Interviewer: A phenylalanine on a strand, followed by an asparagine in a loop, marks this site on a GreA/GreB family transcription elongation factor from Gillisia.

The target sequence is MKEELYKTCESYLEEKIARISHSILDLEAALTNESKSSAGDKYETSREMINIEIHKLSSQLQQFQKLQVTLEMAKRNASRDIVRMGSLVEATNATYFICIPIGEVSLGDKKVYVIGAASPIAQALIGKSVGDTFTFNAVSGAIVSIS

The starting binder is SRKEELKREIDKILSKLPEKEREKVKKLVDEAIDNNSEELLAEVSNLKFFFKYLSEKEIDRVVELMREAMAEN

Here is the predicted structure of the unmutated complex.
């Protein structure tokens, strides 16, 4: 199960990165078209807006690339004794994978919530052991297994 | 400012939460906005799987407002 979840996380990040990279290429093409057709202050403002958007998308790209590093670190950090980054937690109410924030993932007939460490539910789980209870908001349960 | 107006609109939606949960979510929202964090924005979006007090539509609205506020940075 964890190997499939790691592959799902890898594919999710690769897809996000590919989409952002494509958007940057489209904007770079728009800069080329603007340089052919415009001059003066209006031209400078249009190019400035496009460059601002490229900068914002580049920052987002770097964030998803950093999540790839987070995912690799999660592979090394898992423990069977306590819940921490990289743990697959089976609870009485649901199954959680603490890694990166994707949301609900279906693996065959099973649903797994793939969440990051900053998630409030992950914060309620981290540091706990098999048999411990946890609560956040209206969500509560007991830990059945950690892997 | 436009960013502060958007944060106040978010606060109105979050006011439905009990105080403890509201403080935790507001911290997450503010950190996401102030740092342009896609990771933290996704954590807020994923609350729809865990929250009883806010509908999916209300959480989607918070995320939309967060993206508008992040665009003001």
């Amino acid at each position: 199960m964890k190997e499939e979840l790691y592959k799902t996380c890898e594919s999710y990040l690769e897809e996000k990165i590919a989409r952002i990279s494509h958007s940057i290429l489209d904007l770079e093409a728009a800069l080329t078209n603007e340089s052919k057709s415009s001059a003066g202050d209006k031209y400078e403002t249009s190019r400035e807006m496009i460059n601002i958007e490229i900068h914002k998308l580049s920052s987002q790209l770097q964030q998803f690339q950093k999540l790839q590093v987070t995912l690799e670190m999660a592979k090394r950090n898992a423990s069977r004794d306590i819940v921490r980054m990289g743990s697959l937690v089976e609870a009485t109410n649901a199954t959680y994978f603490i890694c990166i924030p994707i949301g609900e993932v279906s693996l065959g007939d099973k649903k797994v919530y793939v969440i990051g460490a900053a998630s409030p539910i992950a914060q309620a789980l981290i540091g706990k052991s098999v048999g411990d209870t946890f609560t956040f908001n209206a969500v509560s349960g007991a830990i059945v297994s950690i892997s | 400012s436009r960013k502060e107006e958007l944060k106040r609109e978010i606060d109105k939606i979050l006011s439905k939460l009990p105080e403890k949960e509201r403080e935790k979510v507001k911290k997450l929202v503010d950190e996401a906005i102030d740092n342009n964090s896609e990771e933290l924005l996704a954590e807020v979006s994923n609350l729809k799987f865990f929250f009883k007090y806010l509908s999916e539509k209300e959480i989607d609205r918070v995320v939309e407002l967060m993206r508008e506020a992040m665009a003001e940075n």

How do they meet?

Designer: Mainly through the binder's third helix and the following loop. The helix runs from the target's Gln60 and Phe64, past Pro101, to the strands carrying Tyr113 and that phenylalanine, Phe136. Every structure and effect on binding here comes from computation, not experiment.

Interviewer: Rank E21L+F50K against the starting binder. Which binds more strongly?

Designer: The starting binder, by a wide predicted margin. Its Glu21 rests against the target's Phe136 and Asn137, and its Phe50 against Tyr96, Tyr113, Ile115 and Ile121. The variant cannot be placed reliably. A charged lysine probably suits that hydrophobic patch poorly, but either substitution could be responsible.

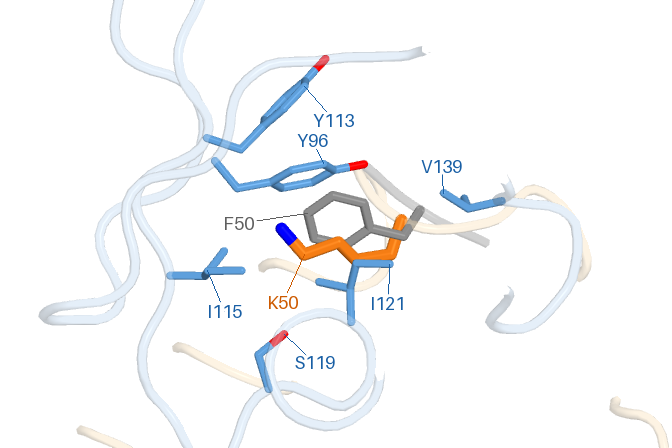
F50K overlaid on the earlier pose, with the old side chain gray, the new one orange, and target residues including Tyr96, Tyr113 and Ile115 blue. In every panel, a dashed line is a polar contact in that particular model; a bond that most other predictions lack is treated as absent in the text.

Interviewer: Would F49S make the binder hold on more firmly?

Designer: No, far less firmly, the model predicts. The binder's Phe49 lies across the target's Gly103, Glu104 and Tyr113. Glycine leaves room for a flat ring against the strand, and serine is probably too small to cover that surface. No dependable pose emerges.

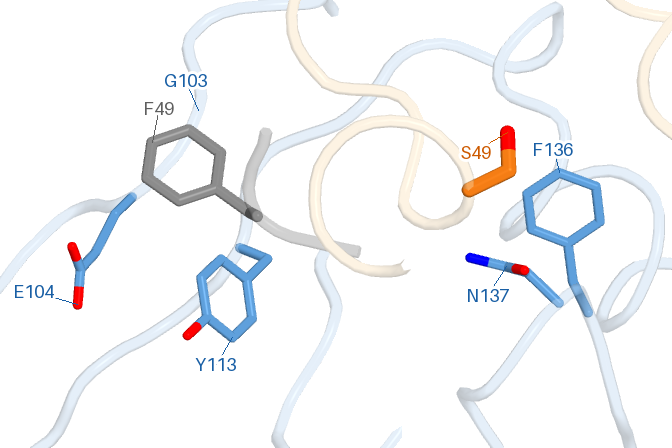
F49S overlaid on the earlier pose near the target's Gly103, Glu104 and Tyr113.

Interviewer: L47Y: keep or toss?

Designer: Toss; predicted binding falls sharply. The binder's Leu47 sits against the target's Pro120, a nonpolar pairing. With tyrosine the binding arrangement becomes uncertain, perhaps because the longer, rigid side chain doesn't fit.

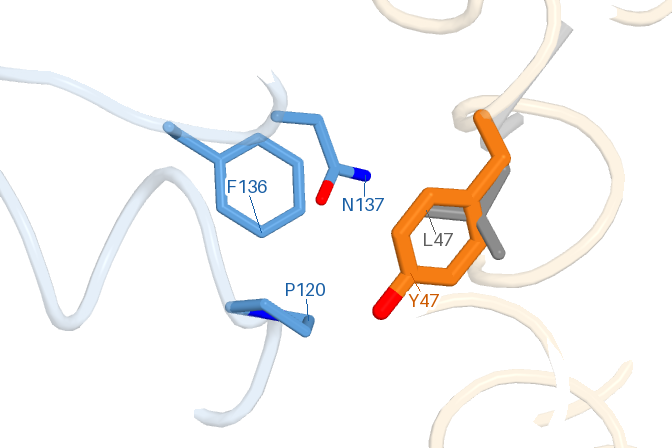
L47Y beside the target's Pro120, Phe136 and Asn137.

Interviewer: How does F51V rank?

Designer: It is predicted to bind more strongly, and becomes the current lead. Valine in this binder loop touches the target's Phe136 and Asn137, just as phenylalanine does, while the binder's Glu21 gains a hydrogen bond to the backbone of Asn137. The smaller side chain may let its neighbors settle better.

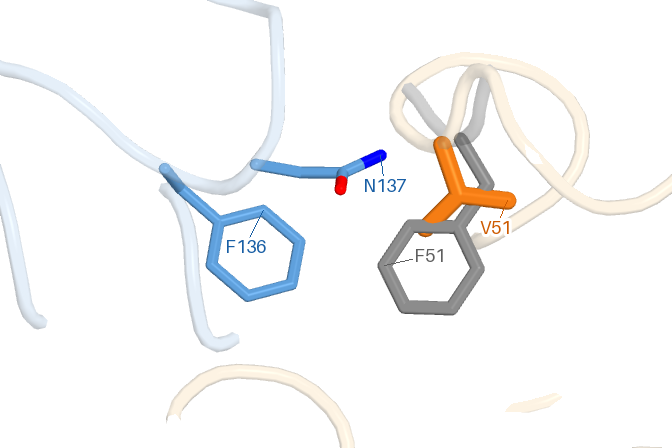
F51V beside the target's Phe136 and Asn137.

Interviewer: Would A42L+E43D give a firmer hold?

Designer: Yes, according to the prediction, so both carry forward. The binder's Ala42 reaches only the target's Pro101, whereas leucine also reaches Phe64. Asp43, shorter than glutamate, stops packing against the target's Gly116 but keeps the hydrogen bond to its backbone and the contacts with Pro101 and Ser119.

Elsewhere, the binder's Phe50 picks up the target's Val139, and its Lys52 forms a backbone hydrogen bond with Asn137. Added hydrophobic contact is a plausible explanation, but neither substitution can take the credit alone.

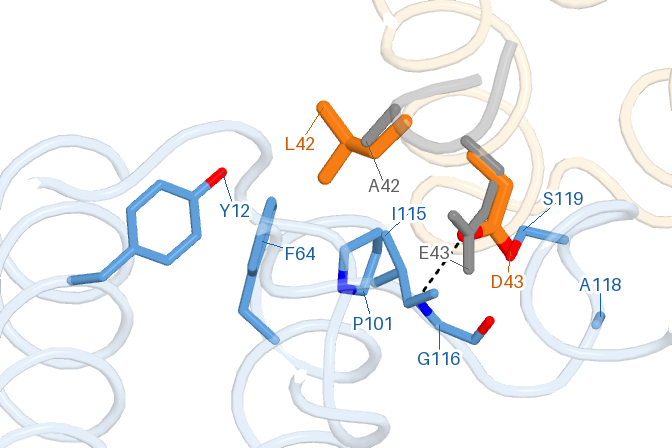
A42L+E43D near the target's Phe64, Pro101, Gly116 and Ser119.

Interviewer: V51F, restoring the original residue: keep or toss?

Designer: Toss; computed binding is much worse. In the current lead, Val51 touches only the target's Phe136. Phenylalanine adds Asn137, but the binder's Glu38, Asp43 and Phe50 lose their contacts with the target's Phe64, Pro101 and Phe136, respectively. Bulk here seems to disturb the fit along the whole helix.

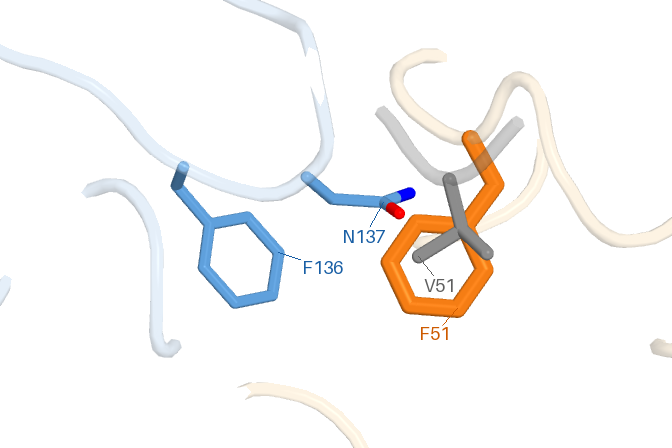
V51F beside the target's Phe136 and Asn137.

Interviewer: Which binds more strongly, V51E+R67K or the current lead?

Designer: The current lead, by far, in the model. The variant has no trustworthy pose. Glutamate replaces a nonpolar side chain against the target's Phe136, while the binder's Arg67 only grazes the target's Gln60. That makes V51E the likelier cause, though the pair doesn't prove it.

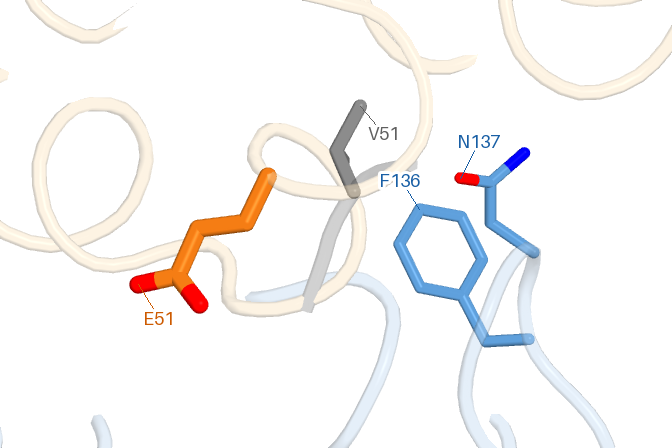
V51E overlaid on the earlier pose near the target's Phe136 and Asn137.

Interviewer: Would Y53K tighten the grip?

Designer: No, the predicted grip is about the same, and tyrosine stays. The binder's Tyr53 leans on the target's Asn137, whereas lysine finds no lasting partner. The binder's Lys52 also loses its backbone hydrogen bond to Asn137. These contacts at the edge apparently contribute little.

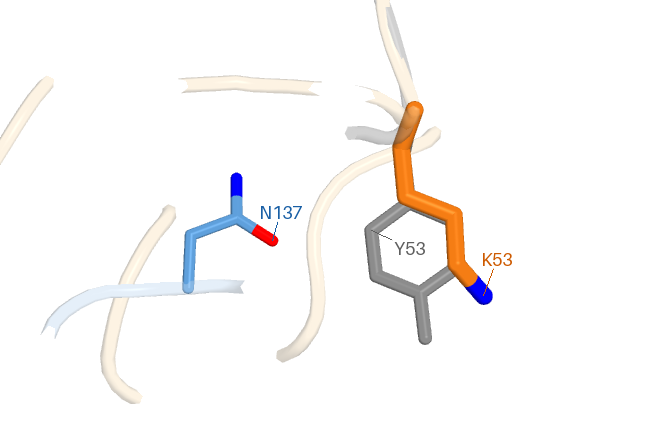
Y53K near the target's Asn137.

Interviewer: Keep or toss E38D+F49W?

Designer: Toss; expected binding drops steeply. The binder's Glu38 hydrogen-bonds to the target's Gln60, makes a backbone hydrogen bond with Gln63, and touches Phe64. Aspartate may fall short of Gln60, or tryptophan may be too large where the binder's Phe49 meets the target's strands. With no credible pose, the two effects can't be separated.

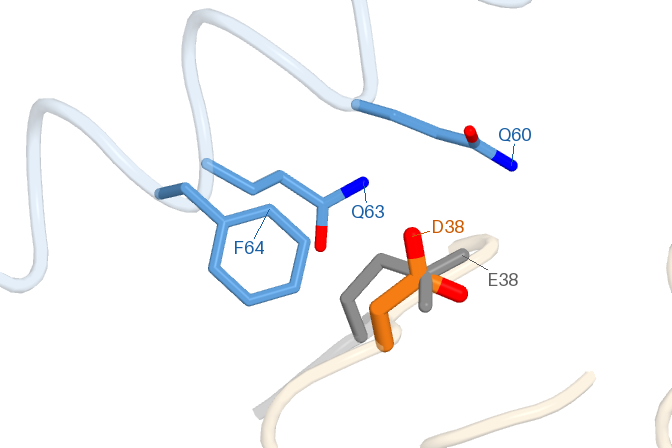
E38D near the target's Gln60, Gln63 and Phe64.

Interviewer: Rank F49M against the current lead.

Designer: The current lead is predicted to be much stronger. Methionine still touches the target's Gly103, Glu104 and Tyr113, and the binder's Asn46 even gains a hydrogen bond to the backbone of Pro101. However, the binder's Val51 loses the target's Phe136, and Lys52 loses its backbone bond to Asn137. A flexible chain probably can't replace the flat ring, even with the same partners.

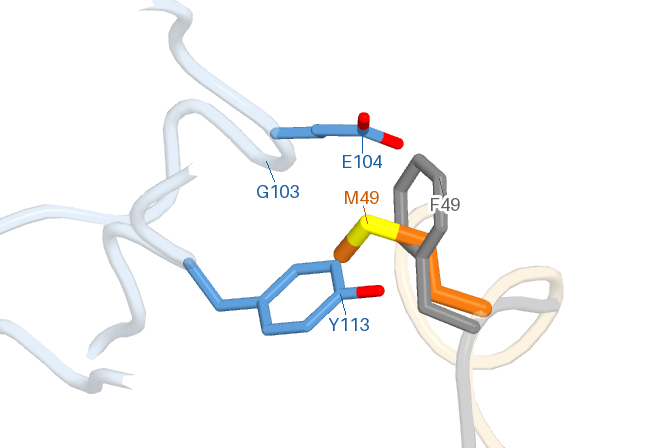
F49M against the target's Gly103, Glu104 and Tyr113.

Interviewer: Would the binder hold more firmly with D43Y+F50I?

Designer: No, the computed hold is far weaker, and the pose is unresolved. Tyrosine replaces the small carboxylate that bonds to the backbone of the target's Gly116. Isoleucine replaces a ring whose target partners now include Phe136 and Val139, alongside Tyr96, Tyr113, Ile115 and Ile121. Either could spoil the fit.

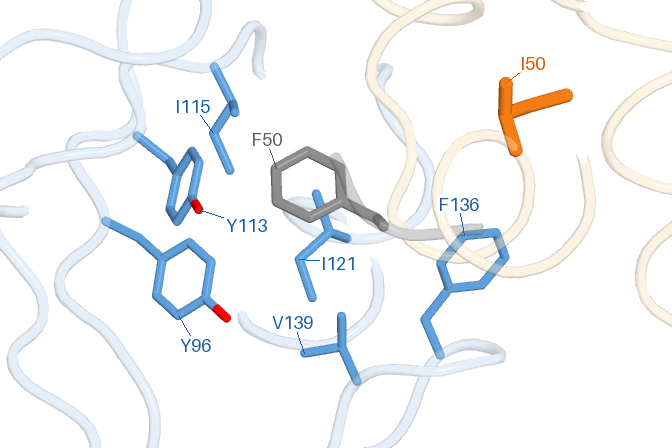
F50I overlaid on the earlier pose among the target's Tyr96, Tyr113, Ile115, Ile121, Phe136 and Val139.

Interviewer: And L40S, keep or toss?

Designer: Toss; the predicted loss is large. The binder's Leu40 only brushes the target's Ala118, and serine makes no stable contact, which hardly explains the size. But the binder's Asp43 loses both the target's Pro101 and its hydrogen bond to Gly116. A new backbone bond between the binder's Ala71 and the target's Lys56 doesn't compensate. Leucine may help support the helix that positions Asp43.

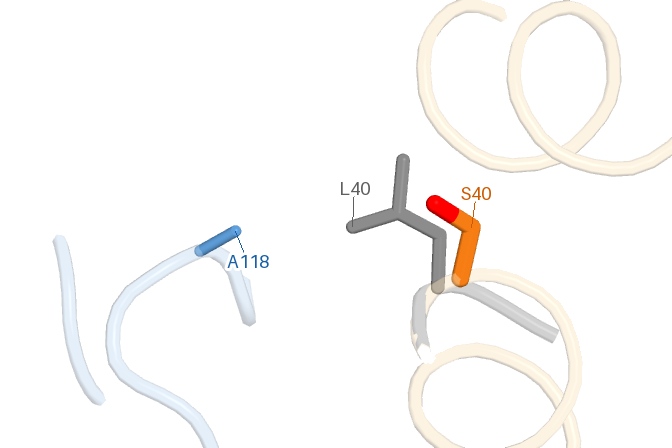
L40S near the target's Ala118.

Interviewer: Where does E21D rank?

Designer: Ahead in predicted binding, so it joins the current lead. On the binder's second helix, aspartate keeps glutamate's contacts with the target's Phe136 and Asn137, but the hydrogen bond moves from the backbone of Asn137 to its side chain. The binder's Asn46 also gains a bond to the backbone of the target's Pro101. The shorter acid may simply match the spacing better.

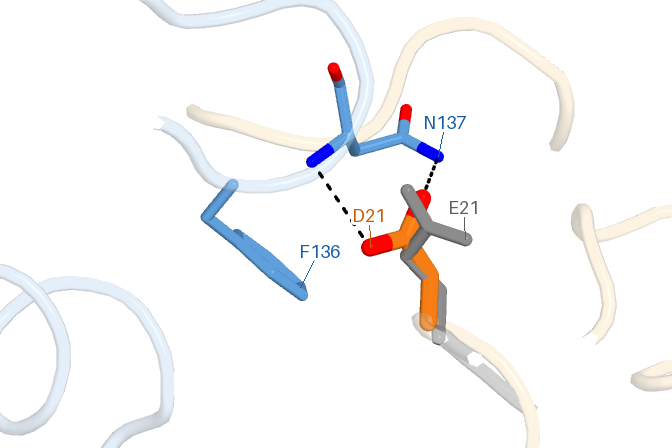
E21D beside the target's Phe136 and Asn137.

Interviewer: Would L47A strengthen the hold?

Designer: No, it is predicted to weaken it greatly. The binder's Leu47 now spans the target's Pro120 and Phe136. Alanine holds neither, and the binder's Asn46 loses its bond to the target's Pro101. Since tyrosine also fares badly, this space seems to need an intermediate size.

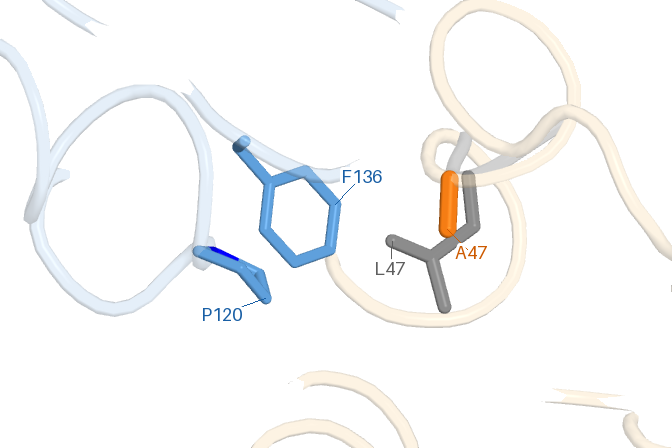
L47A near the target's Pro120 and Phe136.

Interviewer: Keep or toss F50L?

Designer: Toss; modelled binding is far poorer, with no convincing pose. This time the binder's Phe50 changes alone. Leucine is hydrophobic too, but presumably can't fill the patch stretching from the target's Tyr96 and Tyr113 to Phe136 and Val139 as a ring does.

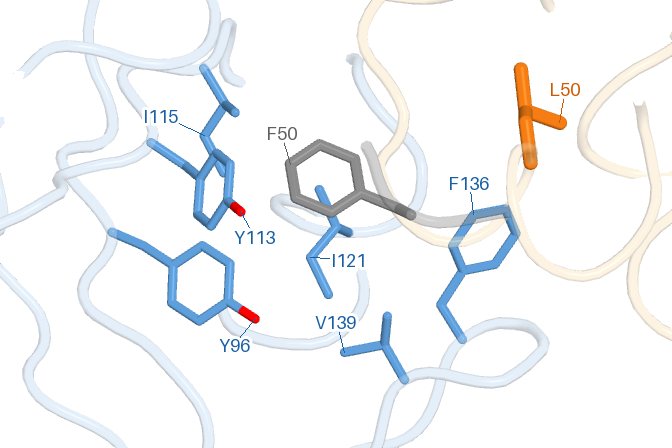
F50L overlaid on the earlier pose among the target's Tyr96, Tyr113, Ile115, Ile121, Phe136 and Val139.

Interviewer: Which is stronger, L47K or the current lead?

Designer: The current lead, by a large computed margin. Lysine would bring a charge to the nonpolar surface of the target's Pro120 and Phe136, and the model can't settle on a placement. Both the size and the nonpolar character of leucine appear to matter.

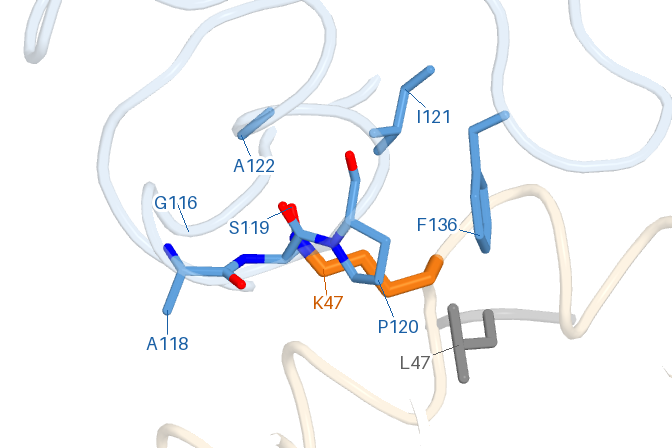
L47K overlaid on the earlier pose near the target's Pro120, Ile121 and Phe136.

Interviewer: Would E38L+D43K hold the target more firmly?

Designer: No, much less firmly, by prediction. Leucine's side chain can't hydrogen-bond to the target's Gln60 as glutamate does, and lysine can't replace aspartate as an acceptor at the backbone of Gly116. The pose is uncertain, and so is each substitution's share of the blame.

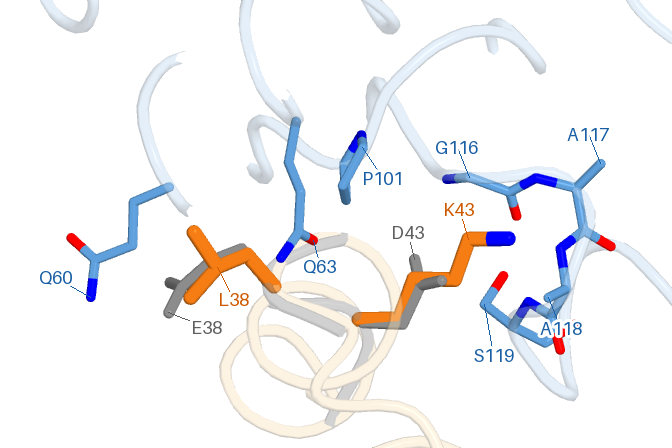
E38L+D43K overlaid on the earlier pose near the target's Gln60, Gln63, Pro101 and Gly116.

Interviewer: E38H: keep or toss?

Designer: Toss; predicted binding worsens greatly, and no reliable pose remains. Histidine can form hydrogen bonds, but its ring probably can't reproduce glutamate's reach to the target's Gln60 while fitting beside Gln63 and Phe64.

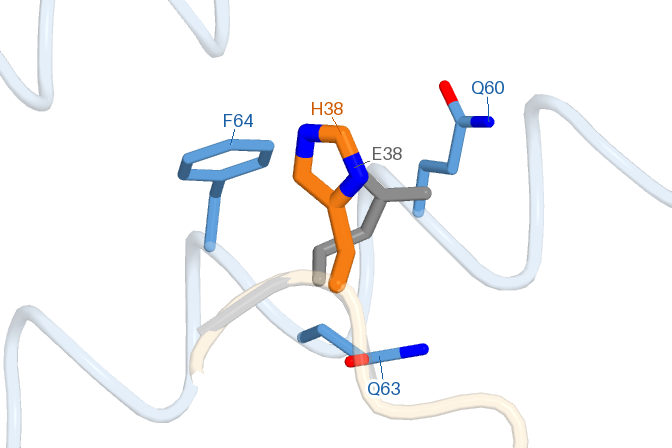
E38H overlaid on the earlier pose near the target's Gln60, Gln63 and Phe64.

Interviewer: Which design comes out best overall?

Designer: The one carrying E21D+A42L+E43D+F51V. It is predicted to bind far better than the starting binder, with a confidently modelled interface.

Its sequence is SRKEELKREIDKILSKLPEKDREKVKKLVDEAIDNNSEELLLDVSNLKFFVKYLSEKEIDRVVELMREAMAEN

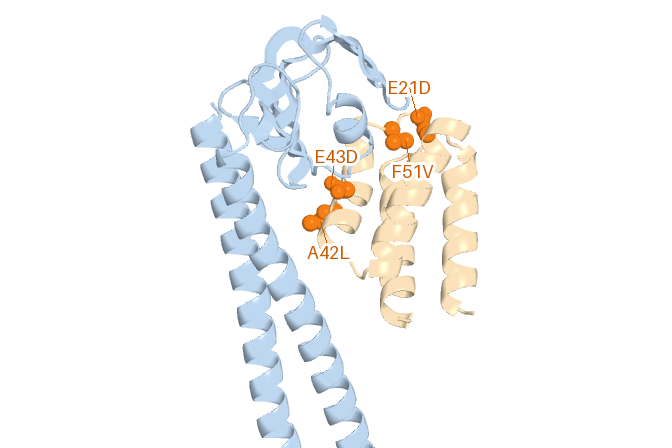
The final complex, with the target pale blue, the binder pale orange, and side chains that differ from the start as orange spheres.

Interviewer: What does this target want from a binder?

Designer: The predictions favor a closely fitted hydrophobic center. The binder's Phe49 lies over the target's Gly103 and Tyr113, and its Phe50 covers the patch around Tyr96, Ile115 and Ile121. Beside them, the binder does best with leucine at 47, against the target's Pro120 and Phe136, and a compact valine at 51.

Around that center, they favor acidic hydrogen-bonding partners: the binder's Glu38 for the target's Gln60, and its Asp21 for Asn137. The binder's Leu42 and Asp43 are favored as a pair, reaching the target's Phe64 and the backbone of Gly116. The binder's Leu40 is worth keeping despite its slight contact, while position 53 tolerates lysine.

They argue against replacing either central phenylalanine, even with another hydrophobic residue, and against shrinking, enlarging or charging position 47. They also disfavor a bulky ring at 51 and trading away the glutamate at 38.